# A nanobody against a fibronectin type-III domain of usherin

The target is a fibronectin type-III domain of human usherin, a protein linked to Usher syndrome.

Target sequence: PPEGLSPPVISYVSMNPQKLLISWIPPEQSNGIIQSYRLQRNEMLYPFSFDPVTFNYTDEELLPFSTYSYALQACTSGGCSTSKPTSITTLEAAPS

Starting nanobody: EVQLVESGGGLVQPGGSLTLSCAASGFTFSNSDMAWYRQAPGKKRELVAYIYSDGITLYMDSVKGRFTISRDNAKNSVYLQMNSLRAEDTAVYYCAKIGRNGRGVRLEDYVYWGQGTLVTVSS

Modelled complex:
Amino acid sequence: PPEGLSPPVISYVSMNPQKLLISWIPPEQSNGIIQSYRLQRNEMLYPFSFDPVTFNYTDEELLPFSTYSYALQACTSGGCSTSKPTSITTLEAAPS
Amino acid sequence: EVQLVESGGGLVQPGGSLTLSCAASGFTFSNSDMAWYRQAPGKKRELVAYIYSDGITLYMDSVKGRFTISRDNAKNSVYLQMNSLRAEDTAVYYCAKIGRNGRGVRLEDYVYWGQGTLVTVSS
């Protein structure tokens, strides 16, 4: 399995309180050929994988002023490793 | 070409069980994530269960503890064991091959579907 996998970096998208940009880099030591990346939000894996040349994902339809935690997995044929999580709170929305 | 053939649907009473099967061909099955979706009349197709190529599984909340997805890479097959069936489980169930998300392309654009198998849960 890969080693030295950094937590994903999370950015705001155009001051939108319902979107986050999750970005990542390859592990320091892949220990093989990276076959896919996977994302967890609040410790739940998304039901999809990313190809090895994809390094970001825009999460949408999030709740404003809400805390989300993201972790990355990197997978080779020898197994997967999971990064430490990064947490962020989405922007506030105007009162309705 | 990707081919997915579902079987095992039918009429069952509430509380009953069914096993759905999906025979896959036209791709390297052992490297692919697979899933079962369902679509009830008048509703959008929804994910039921997902299985990664390495066997890790995900389930929608309403089926956790009742349904089990599994795969047999030697037979290029994916299964859905459905126990404790309820009326709300009535739907056409679709086997799906899940393509990997590319640069900026949403996952739903790479889903390959079978023809579906009808499951009816009724007294």

The site centres on a target loop that runs from hydrophobic L45, Y46, P47 and F48 through S49, F50, D51 and P52 to T54. Strand residues, including Q35, S36, R38 and Y57, flank it. Numbering is sequential along each chain and follows no antibody scheme.

The starting nanobody meets the loop's first half and target R38 mainly through CDR2, while CDR3 lies along target F48 to D51. All structures and outcomes here are computed predictions, untested by experiment. Each round makes substitutions in the parent, the best design so far, and is compared with it.

## The rim and the middle of the target loop

Round 1 makes the substitutions I56E and R103V, and the variant scores below the parent. Both positions lie at the rim, where binder I56 grazes target R38 and L45, and binder R103 grazes target T54. The variant cannot be placed reliably on the target, and such marginal contacts do not explain why. The parent stays.

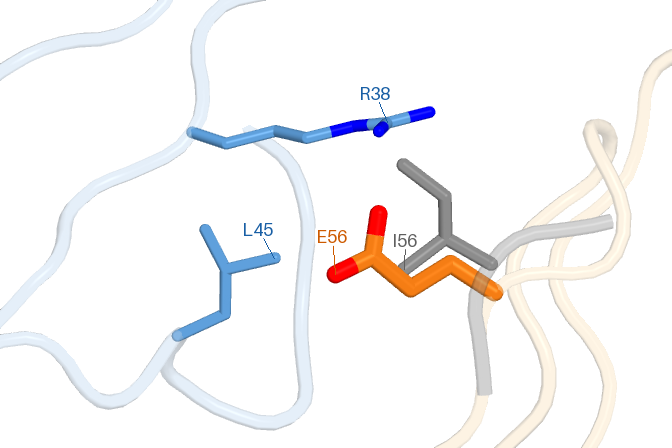
I56E beside target R38 and L45, with the old side chain in gray, the new one in orange and target residues in blue. Dashes in these pictures mark polar contacts in a single prediction; a bond that most other predictions lack is treated as absent in the text.

In round 2, N101L in CDR3 is predicted to improve binding. The asparagine contacts target F50 and forms backbone-to-backbone hydrogen bonds with target S49 and D51. Leucine keeps all of this and also reaches target F48. A nonpolar side chain probably suits these aromatic rings better than an amide, which is costly to remove from water. L101 is carried forward.

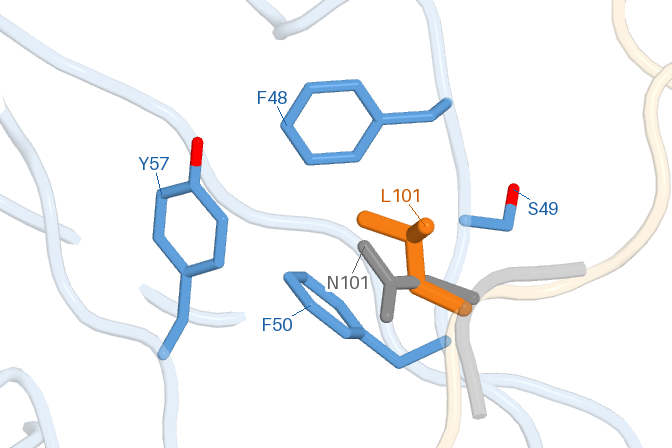
N101L with target F48, S49, F50 and Y57.

## Where CDR2 and CDR3 meet the target

Round 3 tries Y52E, which scores far below the parent. Binder Y52 rests against target R38 and L45 and hydrogen-bonds to the backbone of target Y46. With glutamate, no dependable complex emerges. An acid near arginine might look attractive, but it apparently cannot replace the broad surface of a ring, and it may be repelled by binder D54, which already pairs with that arginine.

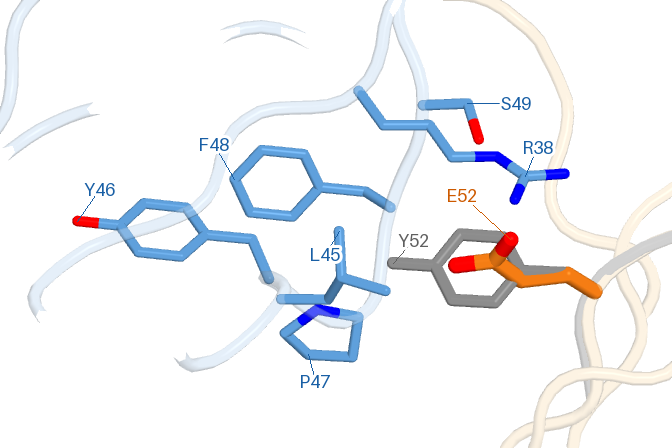
Y52E laid onto the parent's pose, with target R38 and L45 through S49.

Round 4 combines Y52M with L101Y and is predicted to impair binding severely. The variant has no well-defined placement, so only the old contacts guide interpretation. Methionine removes the ring facing target R38 and L45, while tyrosine may be too bulky for leucine's place against target F48 and F50. Either could be responsible, and neither is kept.

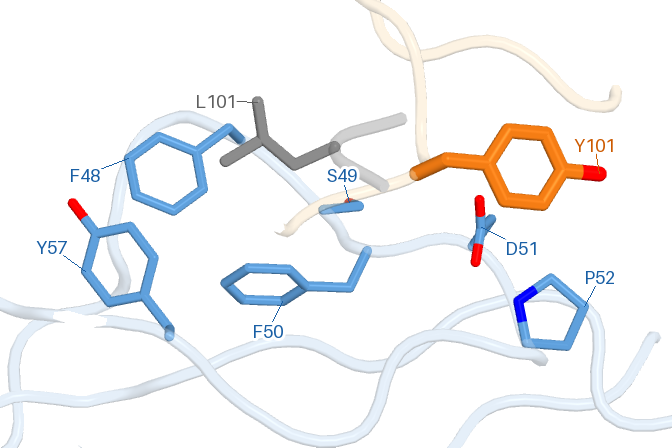
L101Y laid onto the parent's pose, with target F48 through P52 and Y57.

R100I, in round 5, scores below the parent. Binder R100 stretches across target S36, S49, F50 and D51 and donates a hydrogen bond to the backbone of target Q35. Isoleucine retains only the contacts with F50 and D51. Its short, branched side chain has no donor, which suggests that this position benefits from both reach and a polar tip. Arginine stays.

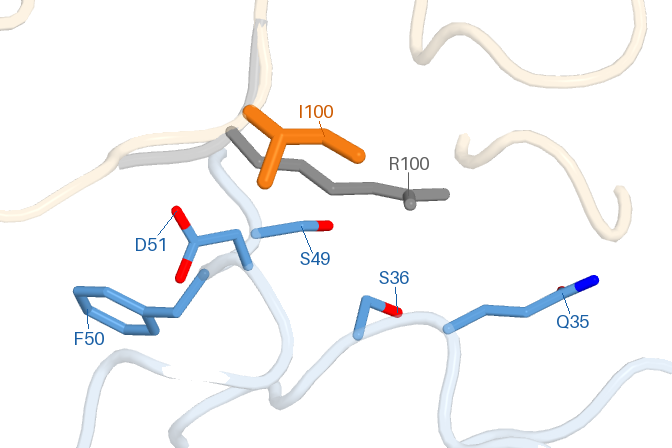
R100I with target Q35, S36, S49, F50 and D51.

Round 6 introduces G102K, and the result scores above the parent. Glycine only skims target D51 and T54, whereas lysine lays a side chain against D51. The added surface and a positive charge near the target's carboxylate are both plausible reasons for the gain. K102 joins L101 in the parent.

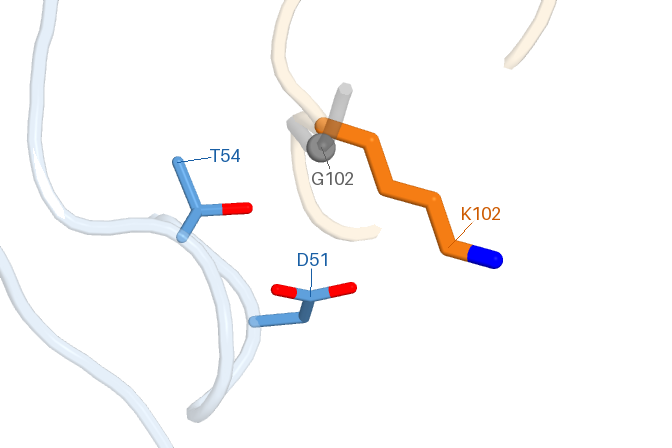
G102K with target D51 and T54.

Together, D54A and R100H in round 7 are predicted to impair binding greatly, and the binder's position becomes uncertain. Alanine cannot form the salt bridge that binder D54 makes with target R38. Histidine is shorter than arginine and may fail to reach the backbone of target Q35. The two effects cannot be separated, and the parent is unchanged.

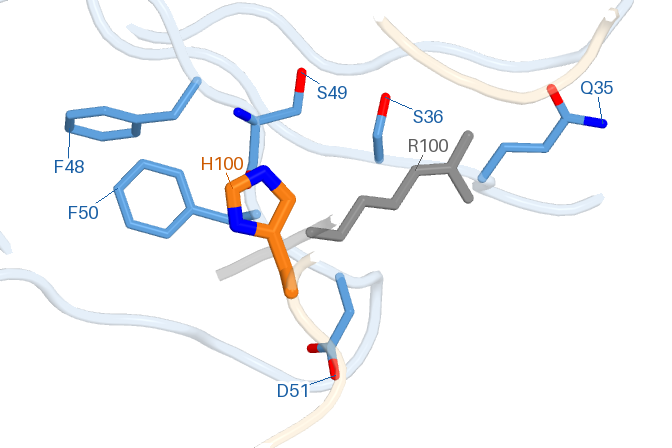
R100H laid onto the parent's pose, with target Q35, S36 and F48 through D51.

Round 8 pairs L101M with R103S and scores above the parent. In this parent, binder L101 touches target F48, F50 and Y57. Methionine preserves those contacts and the backbone bonds to target S49 and D51, and its backbone gains a hydrogen bond to target T54. Binder position 103 remains peripheral: arginine brushes target T54 and N56, serine only T54. Flexible methionine may settle more easily among the rings, but the serine could also contribute. Both are carried forward.

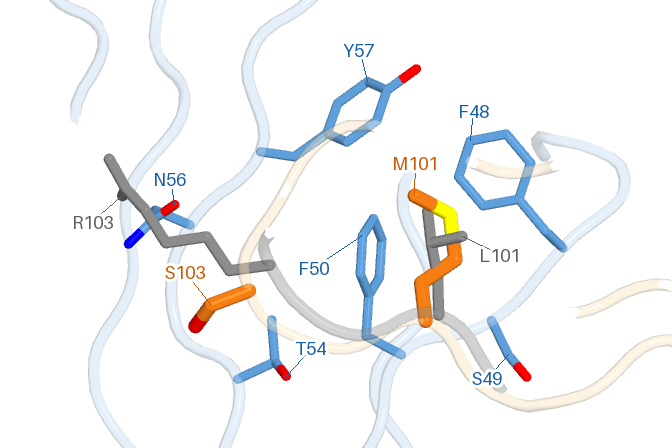
L101M and R103S with target F48, S49, F50, T54, N56 and Y57.

## Charged and aromatic contacts across the site

With D54E and I98E, round 9 scores far below the parent and yields no trustworthy arrangement of the complex. Glutamate keeps the charge of binder D54, but its extra methylene may misalign the salt bridge to target R38. At binder position 98, a charge replaces a nonpolar contact with target F48, which is probably unfavorable. Neither is tested alone, and both are dropped.

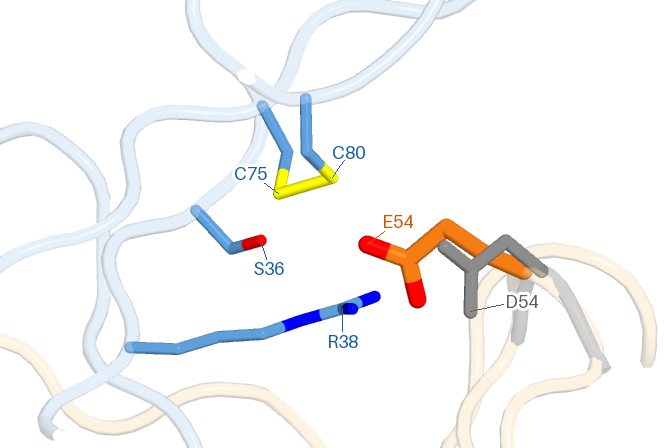
D54E laid onto the parent's pose, with target S36, R38, C75 and C80.

Round 10 brings Y52F and R100Y, a combination predicted to improve binding. Binder F52 still lies against target R38 and L45 but lacks the hydrogen bond to target Y46, so that bond appears dispensable. Binder Y100 keeps arginine's bond to the target Q35 backbone and covers target S49, F50, D51 and P52, while leaving S36.

Nearby, binder M101 loses its backbone bonds to target D51 and T54, and binder K102 loses its packing against D51. The new ring's coverage of the loop may outweigh these losses, although the gain belongs to the pair. F52 and Y100 enter the parent.

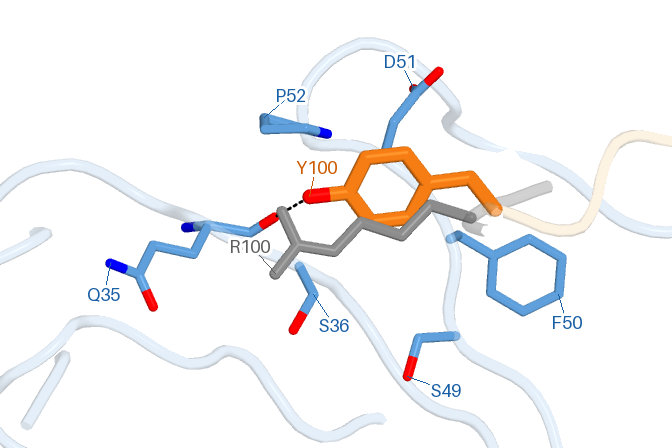
R100Y with target Q35, S36 and S49 through P52.

In round 11, D33M and D54Q score far below the parent, leaving the docking unresolved. Binder D33, in CDR1, hydrogen-bonds to target S49, a role methionine fills poorly. Glutamine at binder position 54 remains polar but has no charge to pair with target R38. Losing either interaction could explain the drop, and both aspartates stay.

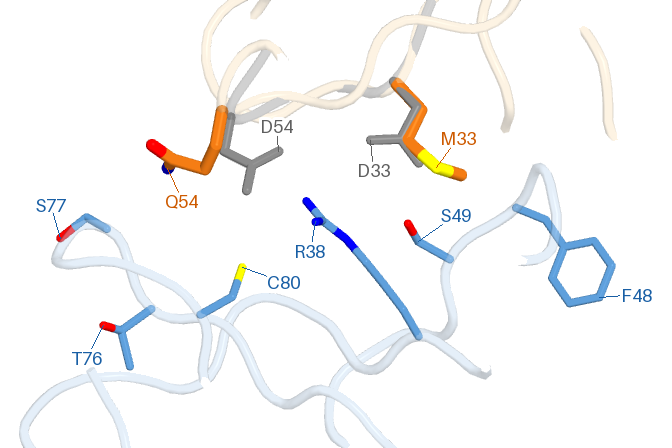
D33M and D54Q laid onto the parent's pose, with target residues including R38, F48 and S49.

Round 12 tests F52N with L58D, and the pair is predicted to impair binding sharply. In the parent, binder F52 covers target R38 and L45, and binder L58 covers target L45 and P47. The variant finds no convincing fit and is set aside. Small polar or charged side chains are probably poor partners for this largely hydrophobic patch.

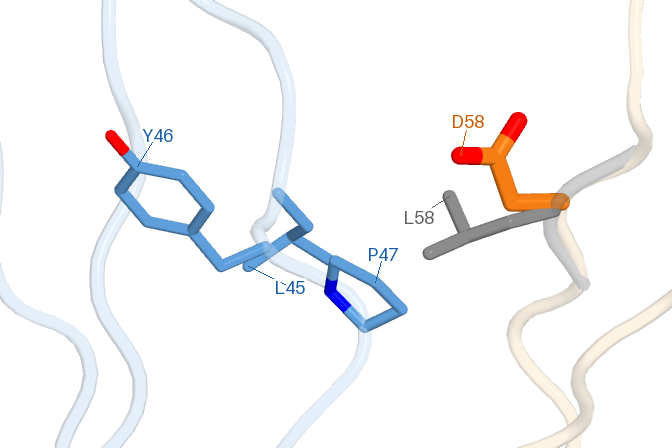
L58D laid onto the parent's pose, with target L45, Y46 and P47.

Y100R and M101G make up round 13, which scores far below the parent. Arginine keeps the bond to target Q35 and regains target S36 but gives up P52. Glycine forms backbone hydrogen bonds with target S49, D51 and T54, yet loses methionine's contacts with target F48, F50 and Y57. Since arginine serves in earlier parents, the uncovered rings and glycine's flexibility are the likelier causes, though this is not isolated. The extra backbone bonds do not compensate, and the parent stands.

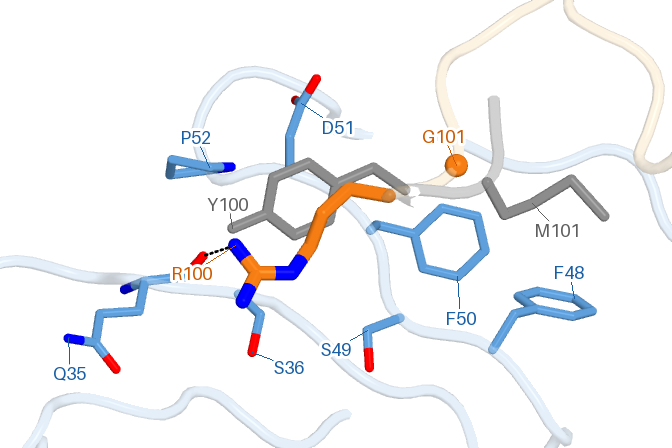
Y100R and M101G with target Q35, S36 and F48 through P52.

## The flanks near target F48, Q35 and R38

Round 14 makes Y110L, which scores about level with the parent. Binder Y110 has only a glancing contact with target F48, and leucine has no consistent one. Elsewhere, binder S103 gains a hydrogen bond to target N56 and binder L107 settles against target F48, without a clear net benefit. The parent keeps Y110.

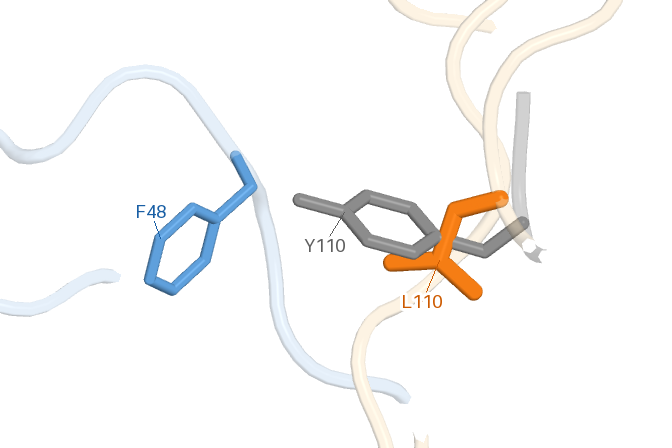
Y110L with target F48.

N31L, in round 15, leaves predicted binding essentially unchanged. Both side chains at this CDR1 position sit at the very edge of contact with target Q35. Leucine presumably has too little surface to bury for its hydrophobicity to matter, and N31 is retained.

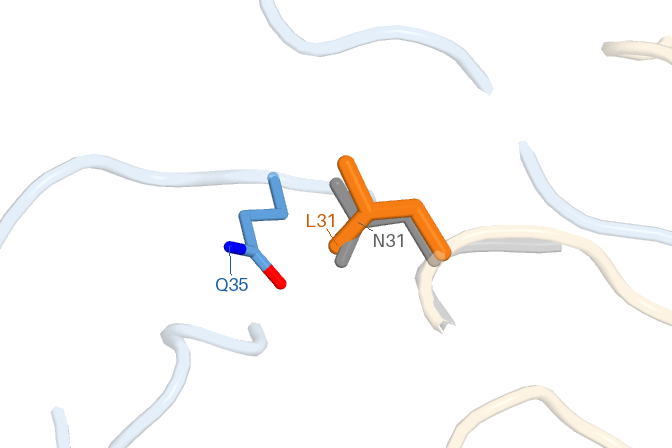
N31L with target Q35.

Round 16 combines N31D and F52L and scores far below the parent, with no reliable bound geometry. Binder N31 hardly engages target Q35, whereas binder F52 lies against target R38 and L45. Loss of the flat ring is therefore the more likely cause, even though leucine is also hydrophobic. An effect of the new charge at position 31 cannot be excluded, and neither substitution is kept.

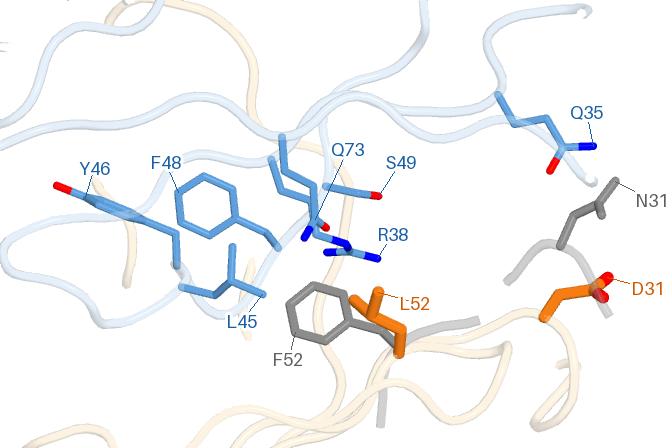
F52L and N31D laid onto the parent's pose, with target residues including Q35, R38, L45 and Y46.

## The interface as a whole

The best design is the parent from round 10, which scores far above the start and differs from it by Y52F, R100Y, N101M, G102K and R103S.

Its sequence: EVQLVESGGGLVQPGGSLTLSCAASGFTFSNSDMAWYRQAPGKKRELVAYIFSDGITLYMDSVKGRFTISRDNAKNSVYLQMNSLRAEDTAVYYCAKIGYMKSGVRLEDYVYWGQGTLVTVSS

Its interface is predicted with confidence. In this model, binder K102 forms a salt bridge with target D51, and binder S103 hydrogen-bonds to the backbone of target T58. The K102 contact differs from that seen in round 10, so these outer details deserve some caution.

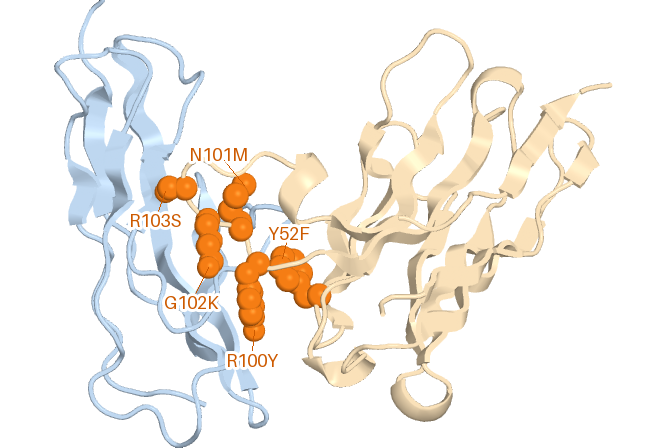
The whole complex, with the target in pale blue, the binder in pale orange and side chains that differ from the start as orange spheres.

Against target R38 and L45 to F48, the predictions favor an aromatic ring at binder position 52, with or without a hydroxyl, and aspartate at 54 for the salt bridge. Binder L47, Y50 and L58 supply the surrounding hydrophobic surface, and binder D33 bonds to target S49. Support for D33, D54 and L58 comes from paired substitutions, while L47 and Y50 are never varied.

In CDR3, the predictions favor a long side chain with a donor at position 100, such as tyrosine or arginine, to reach the target Q35 backbone. They favor methionine or leucine at binder position 101, against target F48, F50 and Y57, and lysine at 102, beside target D51. Binder positions 31 and 110 accept leucine without benefit.

The changes to avoid, on these predictions, are removing the binder's ring at 52, replacing its aspartate at 54, shortening 100, placing glycine or tyrosine at 101, and putting acids at 58 or 98, where the target offers nonpolar surface.